Nanobody mutations at a helical face of an Acidianus HEPN domain protein

An aspartate on a short loop stands out from an otherwise largely helical site on the target, a HEPN domain-containing protein from Acidianus. The binder is a nanobody of 118 residues. All structures and outcomes here are computed, and none has been tested by experiment.

Target sequence: MMLIRTSAEIYLEEADEFLNKGDLVDACEKYYKAARESIILLAYKYNIHGDNIEDIVTKLAEILGDNIISYWAGASLLYTARKELDAELIKMYRQDVVELVNLANEKFNS

Starting nanobody: QVQLQESGGGLVQPGGSLRLSCAASGSISGISFNGWYRQVPGKERELVATISINGGTNFADSARGRFTISRGNAKNTVYLQMNNLKPEDTAVYYCWSFLAGGISSFTWGQGTQVTVSS

A model of the two together, with the target as the first chain:
Amino acid sequence: MMLIRTSAEIYLEEADEFLNKGDLVDACEKYYKAARESIILLAYKYNIHGDNIEDIVTKLAEILGDNIISYWAGASLLYTARKELDAELIKMYRQDVVELVNLANEKFNS
Amino acid sequence: QVQLQESGGGLVQPGGSLRLSCAASGSISGISFNGWYRQVPGKERELVATISINGGTNFADSARGRFTISRGNAKNTVYLQMNNLKPEDTAVYYCWSFLAGGISSFTWGQGTQVTVSS
């Protein structure tokens, strides 16, 4: 069976490359892009519409569980504070982005 | 607009304990992440601990096993319990808060000095 790589997975890989090179601001921006793309893919899968991404996340949480809210909040932290973070904090909140990317990939290929 | 005020710093002997508090005021409704960084003068700030919106905690290697991080019931106060303090823990400790929402914000406190005298 051939699995289709999502755009979110590609952004996650690019973010990791930036993190490994020590380009922390660029890494955070790409982690956010991966998370945002994941939400868009999920919204498309579940035919969810909203005025903004936070509205979409709230609606997705009703279907997929409240953890999606916390994962999105972690991605938002990375973006908002991208000039303030060290690599260690970025790695800790990267896991929230990974959870979103994996969820989107799982649902997109199902 | 969240404002953060640290307290509880001071002078302590090696092996001692301190409990730092971080009080949040202003627009604090919403989903928040919290944590602590510290800074030795002339060095970059380094992570100490973070607590997620669901209560999960994480720690820098230098703090793991000695420090704990927690929130008060109203989620407007964050605590850092520091045990078995060492001279290398001497630093200014800053709390931070991330408030998620339509307009997300990341805020630092003004810092509290911790000095572990040899």
């Amino acid at each position: 069976m051939m699995l289709i790589r999502t755009s979110a997975e590609i952004y996650l890989e690019e973010a990791d490359e930036f993190l490994n090179k020590g380009d922390l601001v660029d890494a955070c921006e790409k982690y956010y892009k991966a998370a945002r793309e994941s939400i868009i893919l999920l919204a498309y899968k579940y035919n969810i519409h909203g005025d903004n991404i936070e509205d979409i996340v709230t609606k997705l949480a009703e279907i997929l569980g409240d953890n999606i809210i916390s994962y999105w909040a972690g991605a938002s932290l990375l973006y908002t504070a991208r000039k303030e973070l060290d690599a260690e904090l970025i790695k800790m909140y990267r896991q929230d982005v990974v959870e979103l990317v994996n969820l989107a990939n799982e649902k997109f290929n199902s | 607009q969240v404002q953060l005020q640290e307290s509880g710093g001071g002078l302590v002997q090696p092996g001692g304990s301190l409990r730092l508090s971080c009080a949040a005021s202003g627009s604090i409704s919403g989903i928040s992440f919290n944590g602590w960084y510290r800074q030795v003068p002339g060095k970059e700030r380094e992570l100490v601990a973070t607590i997620s919106i669901n209560g999960g905690t994480n720690f820098a290697d230098s703090a793991r096993g000695r420090f704990t991080i927690s929130r008060g019931n109203a989620k407007n106060t964050v605590y850092l319990q520091m045990n078995n303090l060492k001279p290398e823990d001497t630093a200014v400790y800053y709390c931070w808060s991330f408030l998620a929402g339509g307009i997300s914000s990341f805020t630092w406190g003004q810092g509290t000095q911790v000095t572990v005298s040899s």

Numbering runs sequentially along each chain and follows no antibody scheme. The aspartate, target D86, forms hydrogen bonds with Y37 and the L47 backbone in the binder's framework. Nearby, the binder's F33, W96 and F98 surround target L77, while its CDR2 loop reaches target S70, M92 and Y93. Each mutation alters the binder, and each mutant is compared with the baseline, the best design up to that point.

I51P, in CDR2, sends computed binding far down. I51 only grazes target Y93, yet the mutant has no reliably predicted placement on the target. Proline restricts the backbone and lacks an amide hydrogen, so it may distort the strand that carries the neighbouring T50.

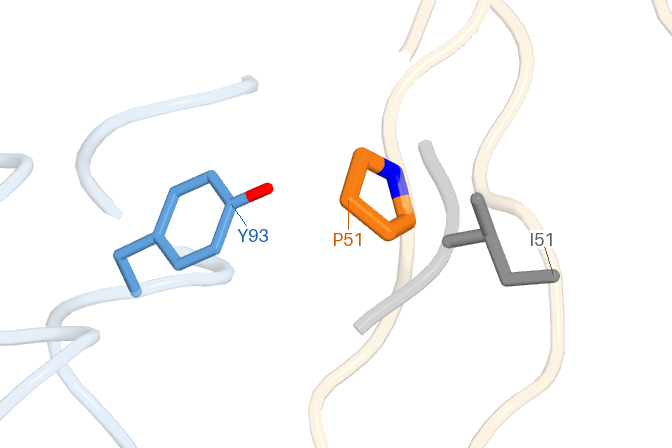
I51P near target Y93, with the old side chain in gray, the new one in orange and target residues in blue. Only one of the repeated predictions is pictured each time, with dashes for its possible hydrogen bonds; the description keeps to bonds found in a majority of the models.

S32Y, in CDR1, gives a much poorer predicted binder. S32 makes no consistent contact with the target, and the tyrosine mutant cannot be positioned with confidence. The contacts therefore offer no explanation.

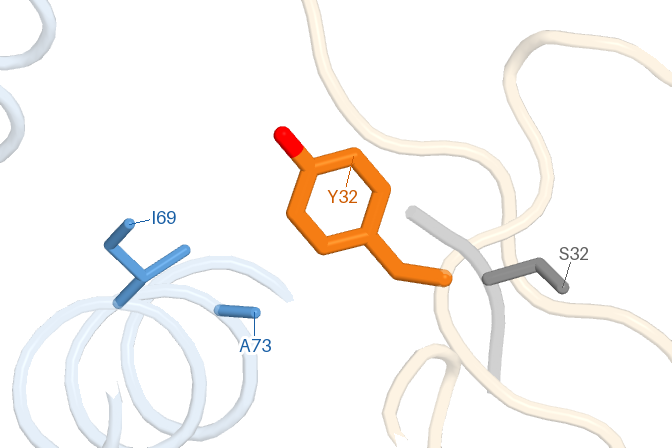
S32Y with target I69 and A73.

I31P/S52T/F98W changes all three CDRs and is far inferior by the score. In the baseline, I31 brushes target I69 and A73, S52 brushes Y93, and F98 rests against S76, L77 and T80. No dependable complex emerges, and this mutant alone cannot apportion the loss.

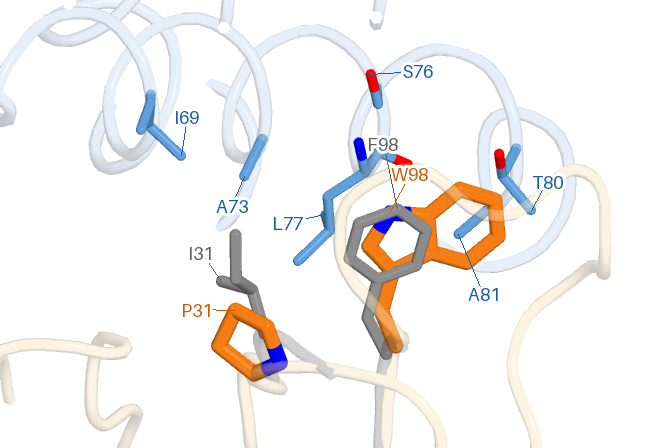
F98W and I31P, overlaid on the baseline pose, with target A73, S76, L77 and T80.

With F33Y in CDR1, computed binding goes down sharply. F33 lies over target A73, G74, L77 and Y93, where the small alanine and glycine let a ring approach the helix closely. The mutant's placement is uncertain, but this snug, mostly nonpolar spot plausibly has no room for an added hydroxyl.

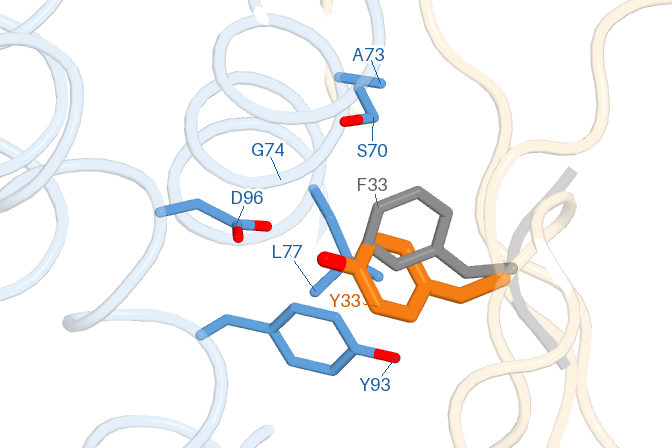
F33Y, overlaid on the baseline pose, with target A73, G74, L77 and Y93.

F98W on its own, in CDR3, is also a far poorer predicted binder. The phenylalanine's fit against target S76, L77 and T80 gives way to an unresolved binding mode, perhaps because the indole is too bulky. This mutation would suffice to account for the earlier triple mutant's decline.

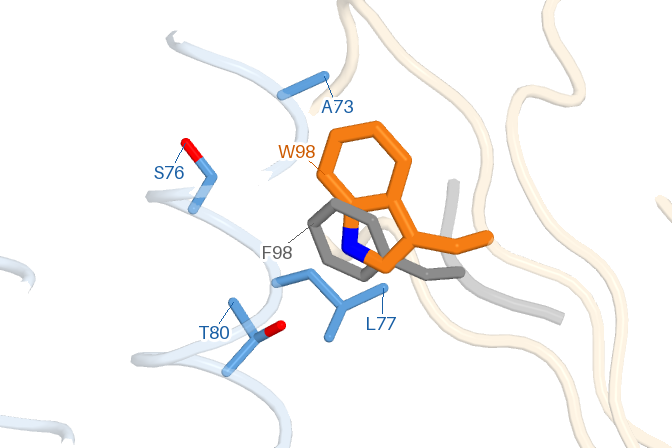
F98W with target A73, S76, L77 and T80.

F33V is inferior by the score. Valine keeps target A73 and L77 but no longer reaches G74 or Y93. Binder I31 settles against target E54, W72 and A73, while Y37 and L47 lose part of their hold on D86. The smaller side chain seems to underfill the spot and let the nanobody shift.

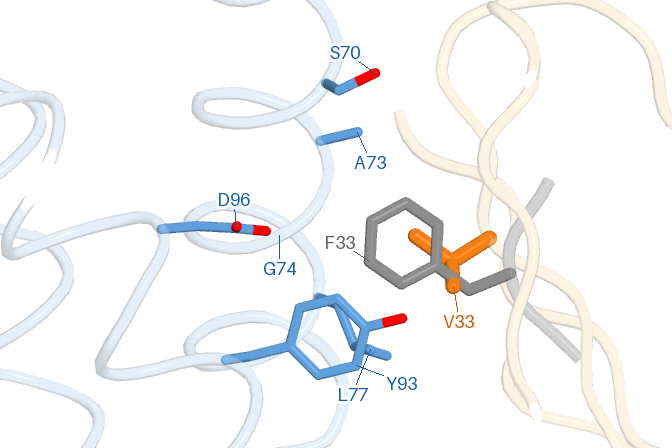
F33V with target A73, G74, L77 and Y93.

F59V, at the end of CDR2, lowers computed binding. F59 only skims target E88 and M92, and valine has no lasting contact. Binder T50 gains M92 and S104 gains T80, but hydrogen bonds from Y37 and L47 to target D86 are lost. The ring may support the surrounding framework more than it engages the target.

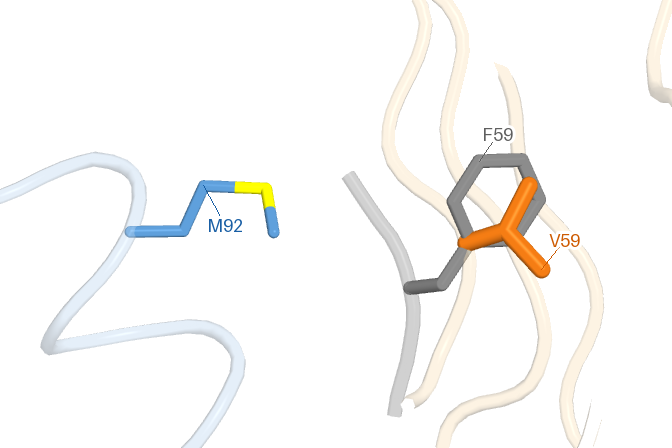
F59V with target M92.

S32Y/A100L/S104P, spanning CDR1 and CDR3, raises computed binding greatly and becomes the baseline. Y32 now lies along target I69, S70 and A73 and hydrogen bonds to the S70 backbone. L100 keeps the alanine's contact with A73, and P104 sits against T80, which serine hardly reached. Elsewhere, binder F106 gains L77 and the D61 backbone bonds to E88, while I53 leaves S70. Since S32Y alone is unfavorable, the tyrosine appears to depend on one or both CDR3 mutations, possibly through a stiffer, better-filled loop.

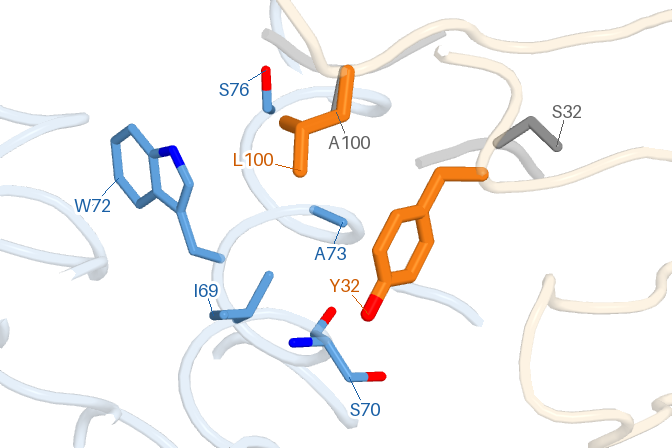
A100L and S32Y with target I69, S70, W72, A73 and S76.

G102R, in CDR3, yields a better predicted binder and is carried forward. Glycine is marginally in contact with target E54, and arginine only lightly touches N52 and E54, while binder F106 loses L85. A positive charge near the acidic E54 and D55 could help, although no salt bridge appears.

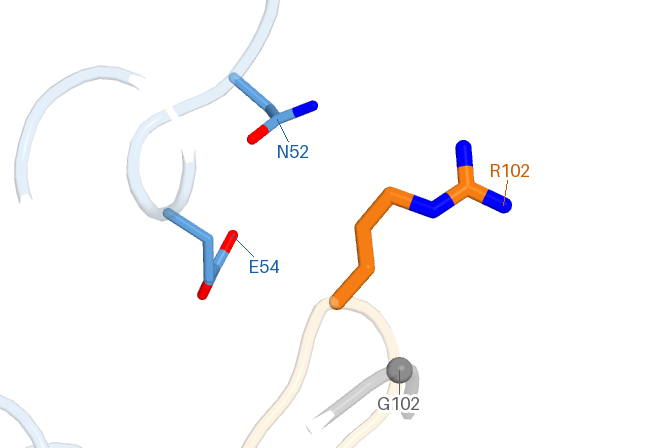
G102R with target N52 and E54.

For Y32R/F98W/F106I, in CDR1 and CDR3, computed binding drops steeply. The mutant replaces the rings that meet target S70 and A73, the S76 to T80 stretch, and A81, and it finds no convincing pose. F98W is already costly alone, so little can be concluded about the other mutations.

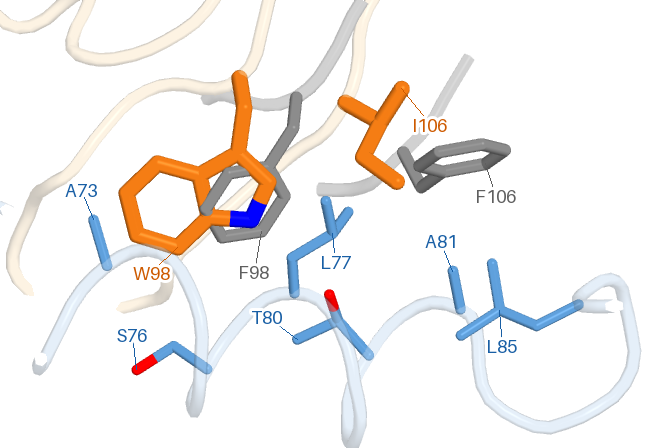
F98W and F106I with target S76, L77, T80, A81 and L85.

G56D, in CDR2, is superior by the score and joins the baseline. Neither glycine nor aspartate touches the target consistently, and the only contact change is that binder Y32 leaves target I69. The contacts do not explain the gain, which might arise within the loop itself.

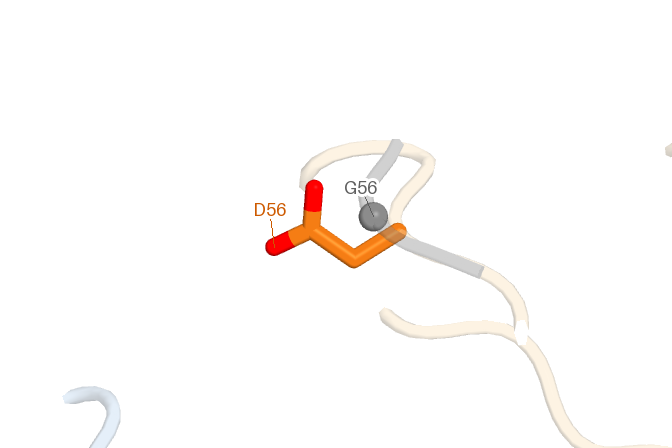
G56D, with no target residue close enough to be drawn.

F33N/F98Y/F106M, in CDR1 and CDR3, is a much poorer predicted binder. N33 retains target Y93 but gives up A73, G74 and L77. Y98 preserves the old packing and adds hydrogen bonds to S76 and T80, while M106 keeps L77 and A81 but loses E84. Binder R45 and N54 make new hydrogen bonds, whereas Y37 and L47 lose bonds to D86, and T50 to Y93. The new polar contacts apparently cannot offset these losses, though no single mutation is isolated.

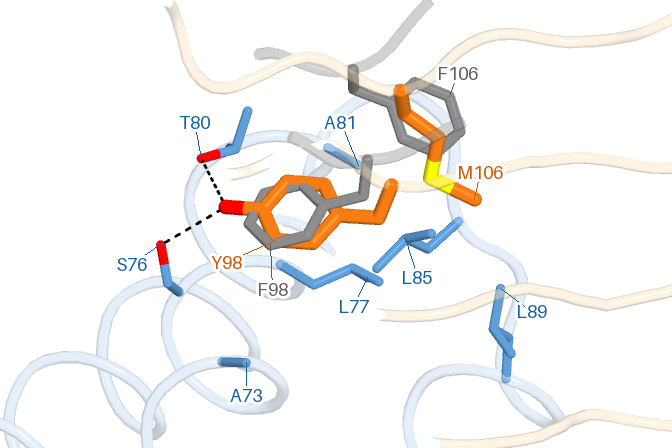
F98Y and F106M with target S76, L77, T80, A81 and L85.

Computed binding goes down with W96F, at the base of CDR3. Tryptophan spans target L77 and L89, whereas phenylalanine makes no stable contact. The larger ring system is probably needed to reach these leucines.

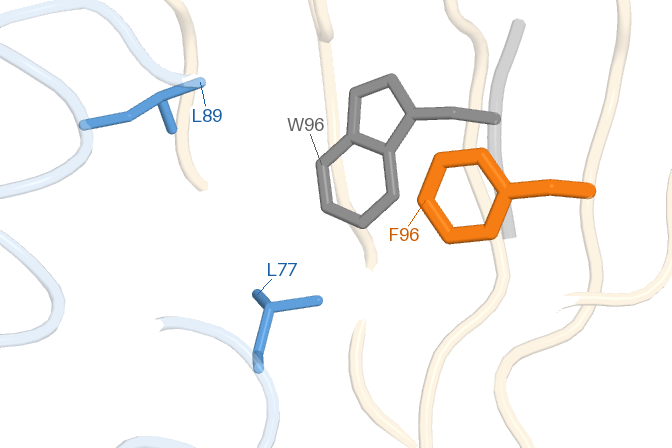
W96F with target L77 and L89.

F98S is far inferior by the score. Serine loses target S76 and scarcely reaches L77 and T80. Binder P104 and F106 close onto T80 and R45 forms a salt bridge with E84, but L47 leaves E88. These adjustments seem a poor substitute for a ring covering the helix.

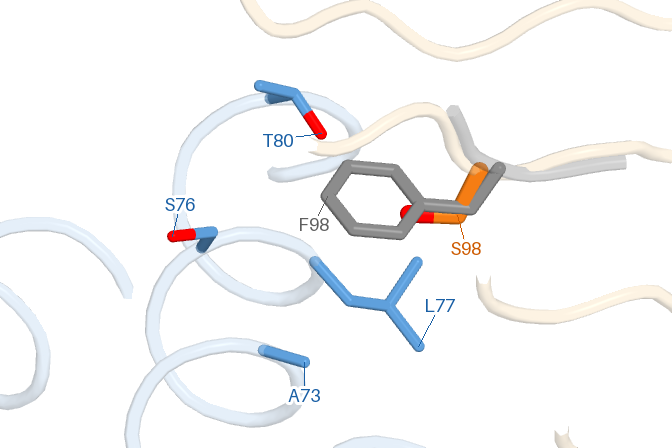
F98S with target S76, L77 and T80.

N58K, in CDR2, leaves computed binding about level, and the baseline keeps its asparagine. Lysine maintains the contact with target M92 and extends to Y93, presumably with its aliphatic stem, but the added reach brings no evident benefit.

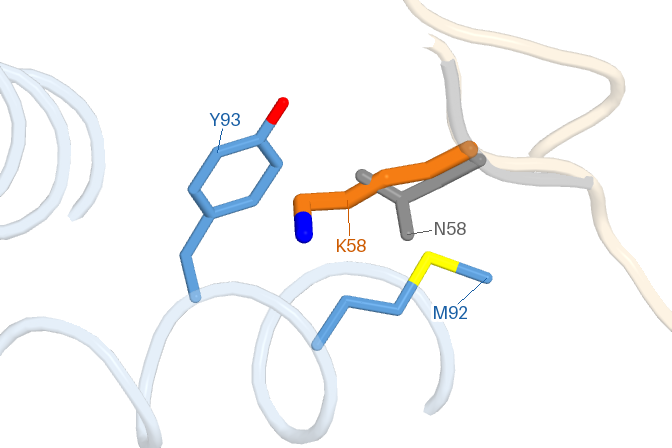
N58K with target M92 and Y93.

F98Q makes a far poorer predicted binder. Glutamine holds target L77 but not S76 or T80. Binder R45 and L47 move against E84, and Y37 loses its hydrogen bonds and packing with D86. A flexible, polar side chain at this position appears unable to keep the nanobody in register.

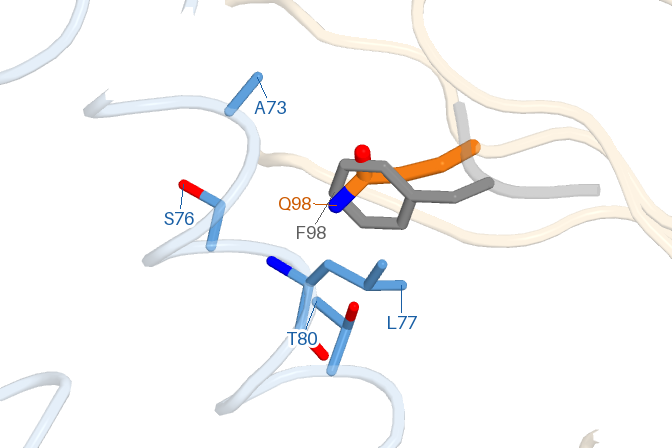
F98Q with target S76, L77 and T80.

N58S brings a large fall in computed binding. Serine still touches target M92, so the local contact does not explain it. The changes lie farther away: binder Y37 releases D86, R45 pairs with E84 and Y32 regains I69. Given that lysine is tolerated, serine may be too short to maintain the pose.

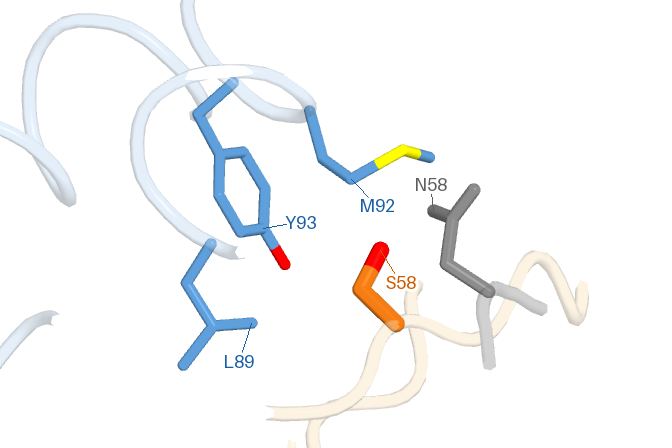
N58S with target L89, M92 and Y93.

S105T, in CDR3, is essentially unchanged by the score and is not retained. Serine and threonine alike sit at the fringe of target T80. Binder P104 packs against T80 in the mutant, but the extra methyl group seems to matter little.

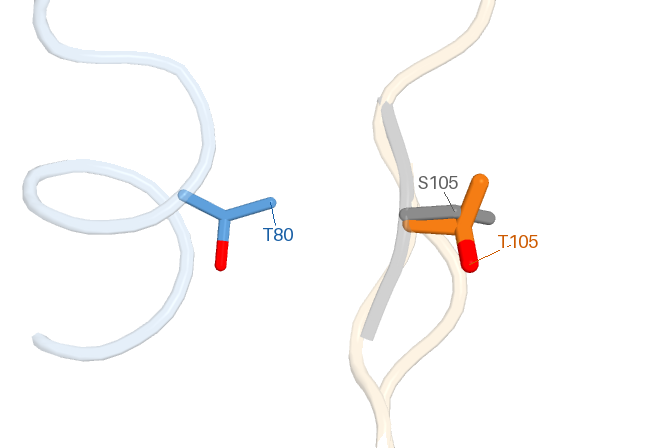
S105T with target T80.

The best design overall is S32Y/G56D/A100L/G102R/S104P. It is a far better predicted binder than the start, and its interface is modelled with confidence. In this complex, binder Y32 hydrogen bonds to target S70, and R102 rests against E54.

Final nanobody: QVQLQESGGGLVQPGGSLRLSCAASGSISGIYFNGWYRQVPGKERELVATISINGDTNFADSARGRFTISRGNAKNTVYLQMNNLKPEDTAVYYCWSFLLGRIPSFTWGQGTQVTVSS

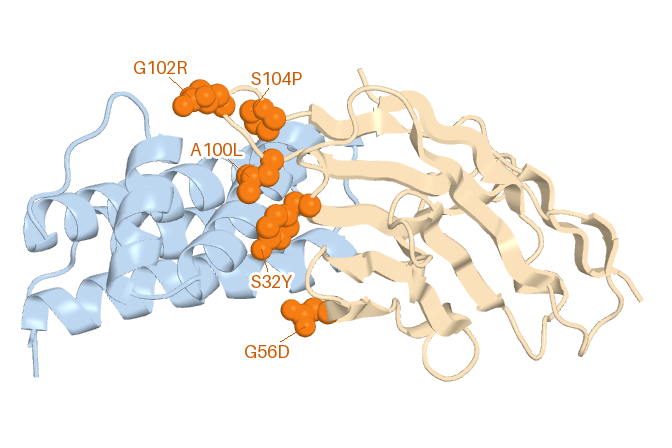
The whole final complex, with the target in pale blue, the binder in pale orange and side chains that differ from the start as orange spheres.

For this target, the predictions favor closely fitted aromatic side chains around L77. The binder does best with phenylalanine at position 33, over target A73 and G74, phenylalanine at 98, over S76 and T80, and tryptophan at 96, between L77 and L89. Every replacement tried at these positions, whether larger, smaller or more polar, gives a poorer predicted binder. Binder F106 and W108 extend this surface toward target A81 and E84. The models also favor keeping Y37 and the L47 backbone bonded to target D86, since mutants that loosen this anchor fare worse even when they gain contacts elsewhere.

At the edges, the predictions favor tyrosine at binder position 32 in the company of L100 and P104, arginine at 102 near target E54, and aspartate at 56 for reasons the contacts leave open. Position 58 accepts asparagine or lysine beside target M92, and 105 accepts serine or threonine. The changes to avoid are proline at 51, serine at 58 and valine at 59, all of which lower computed binding despite the modest contacts those positions make.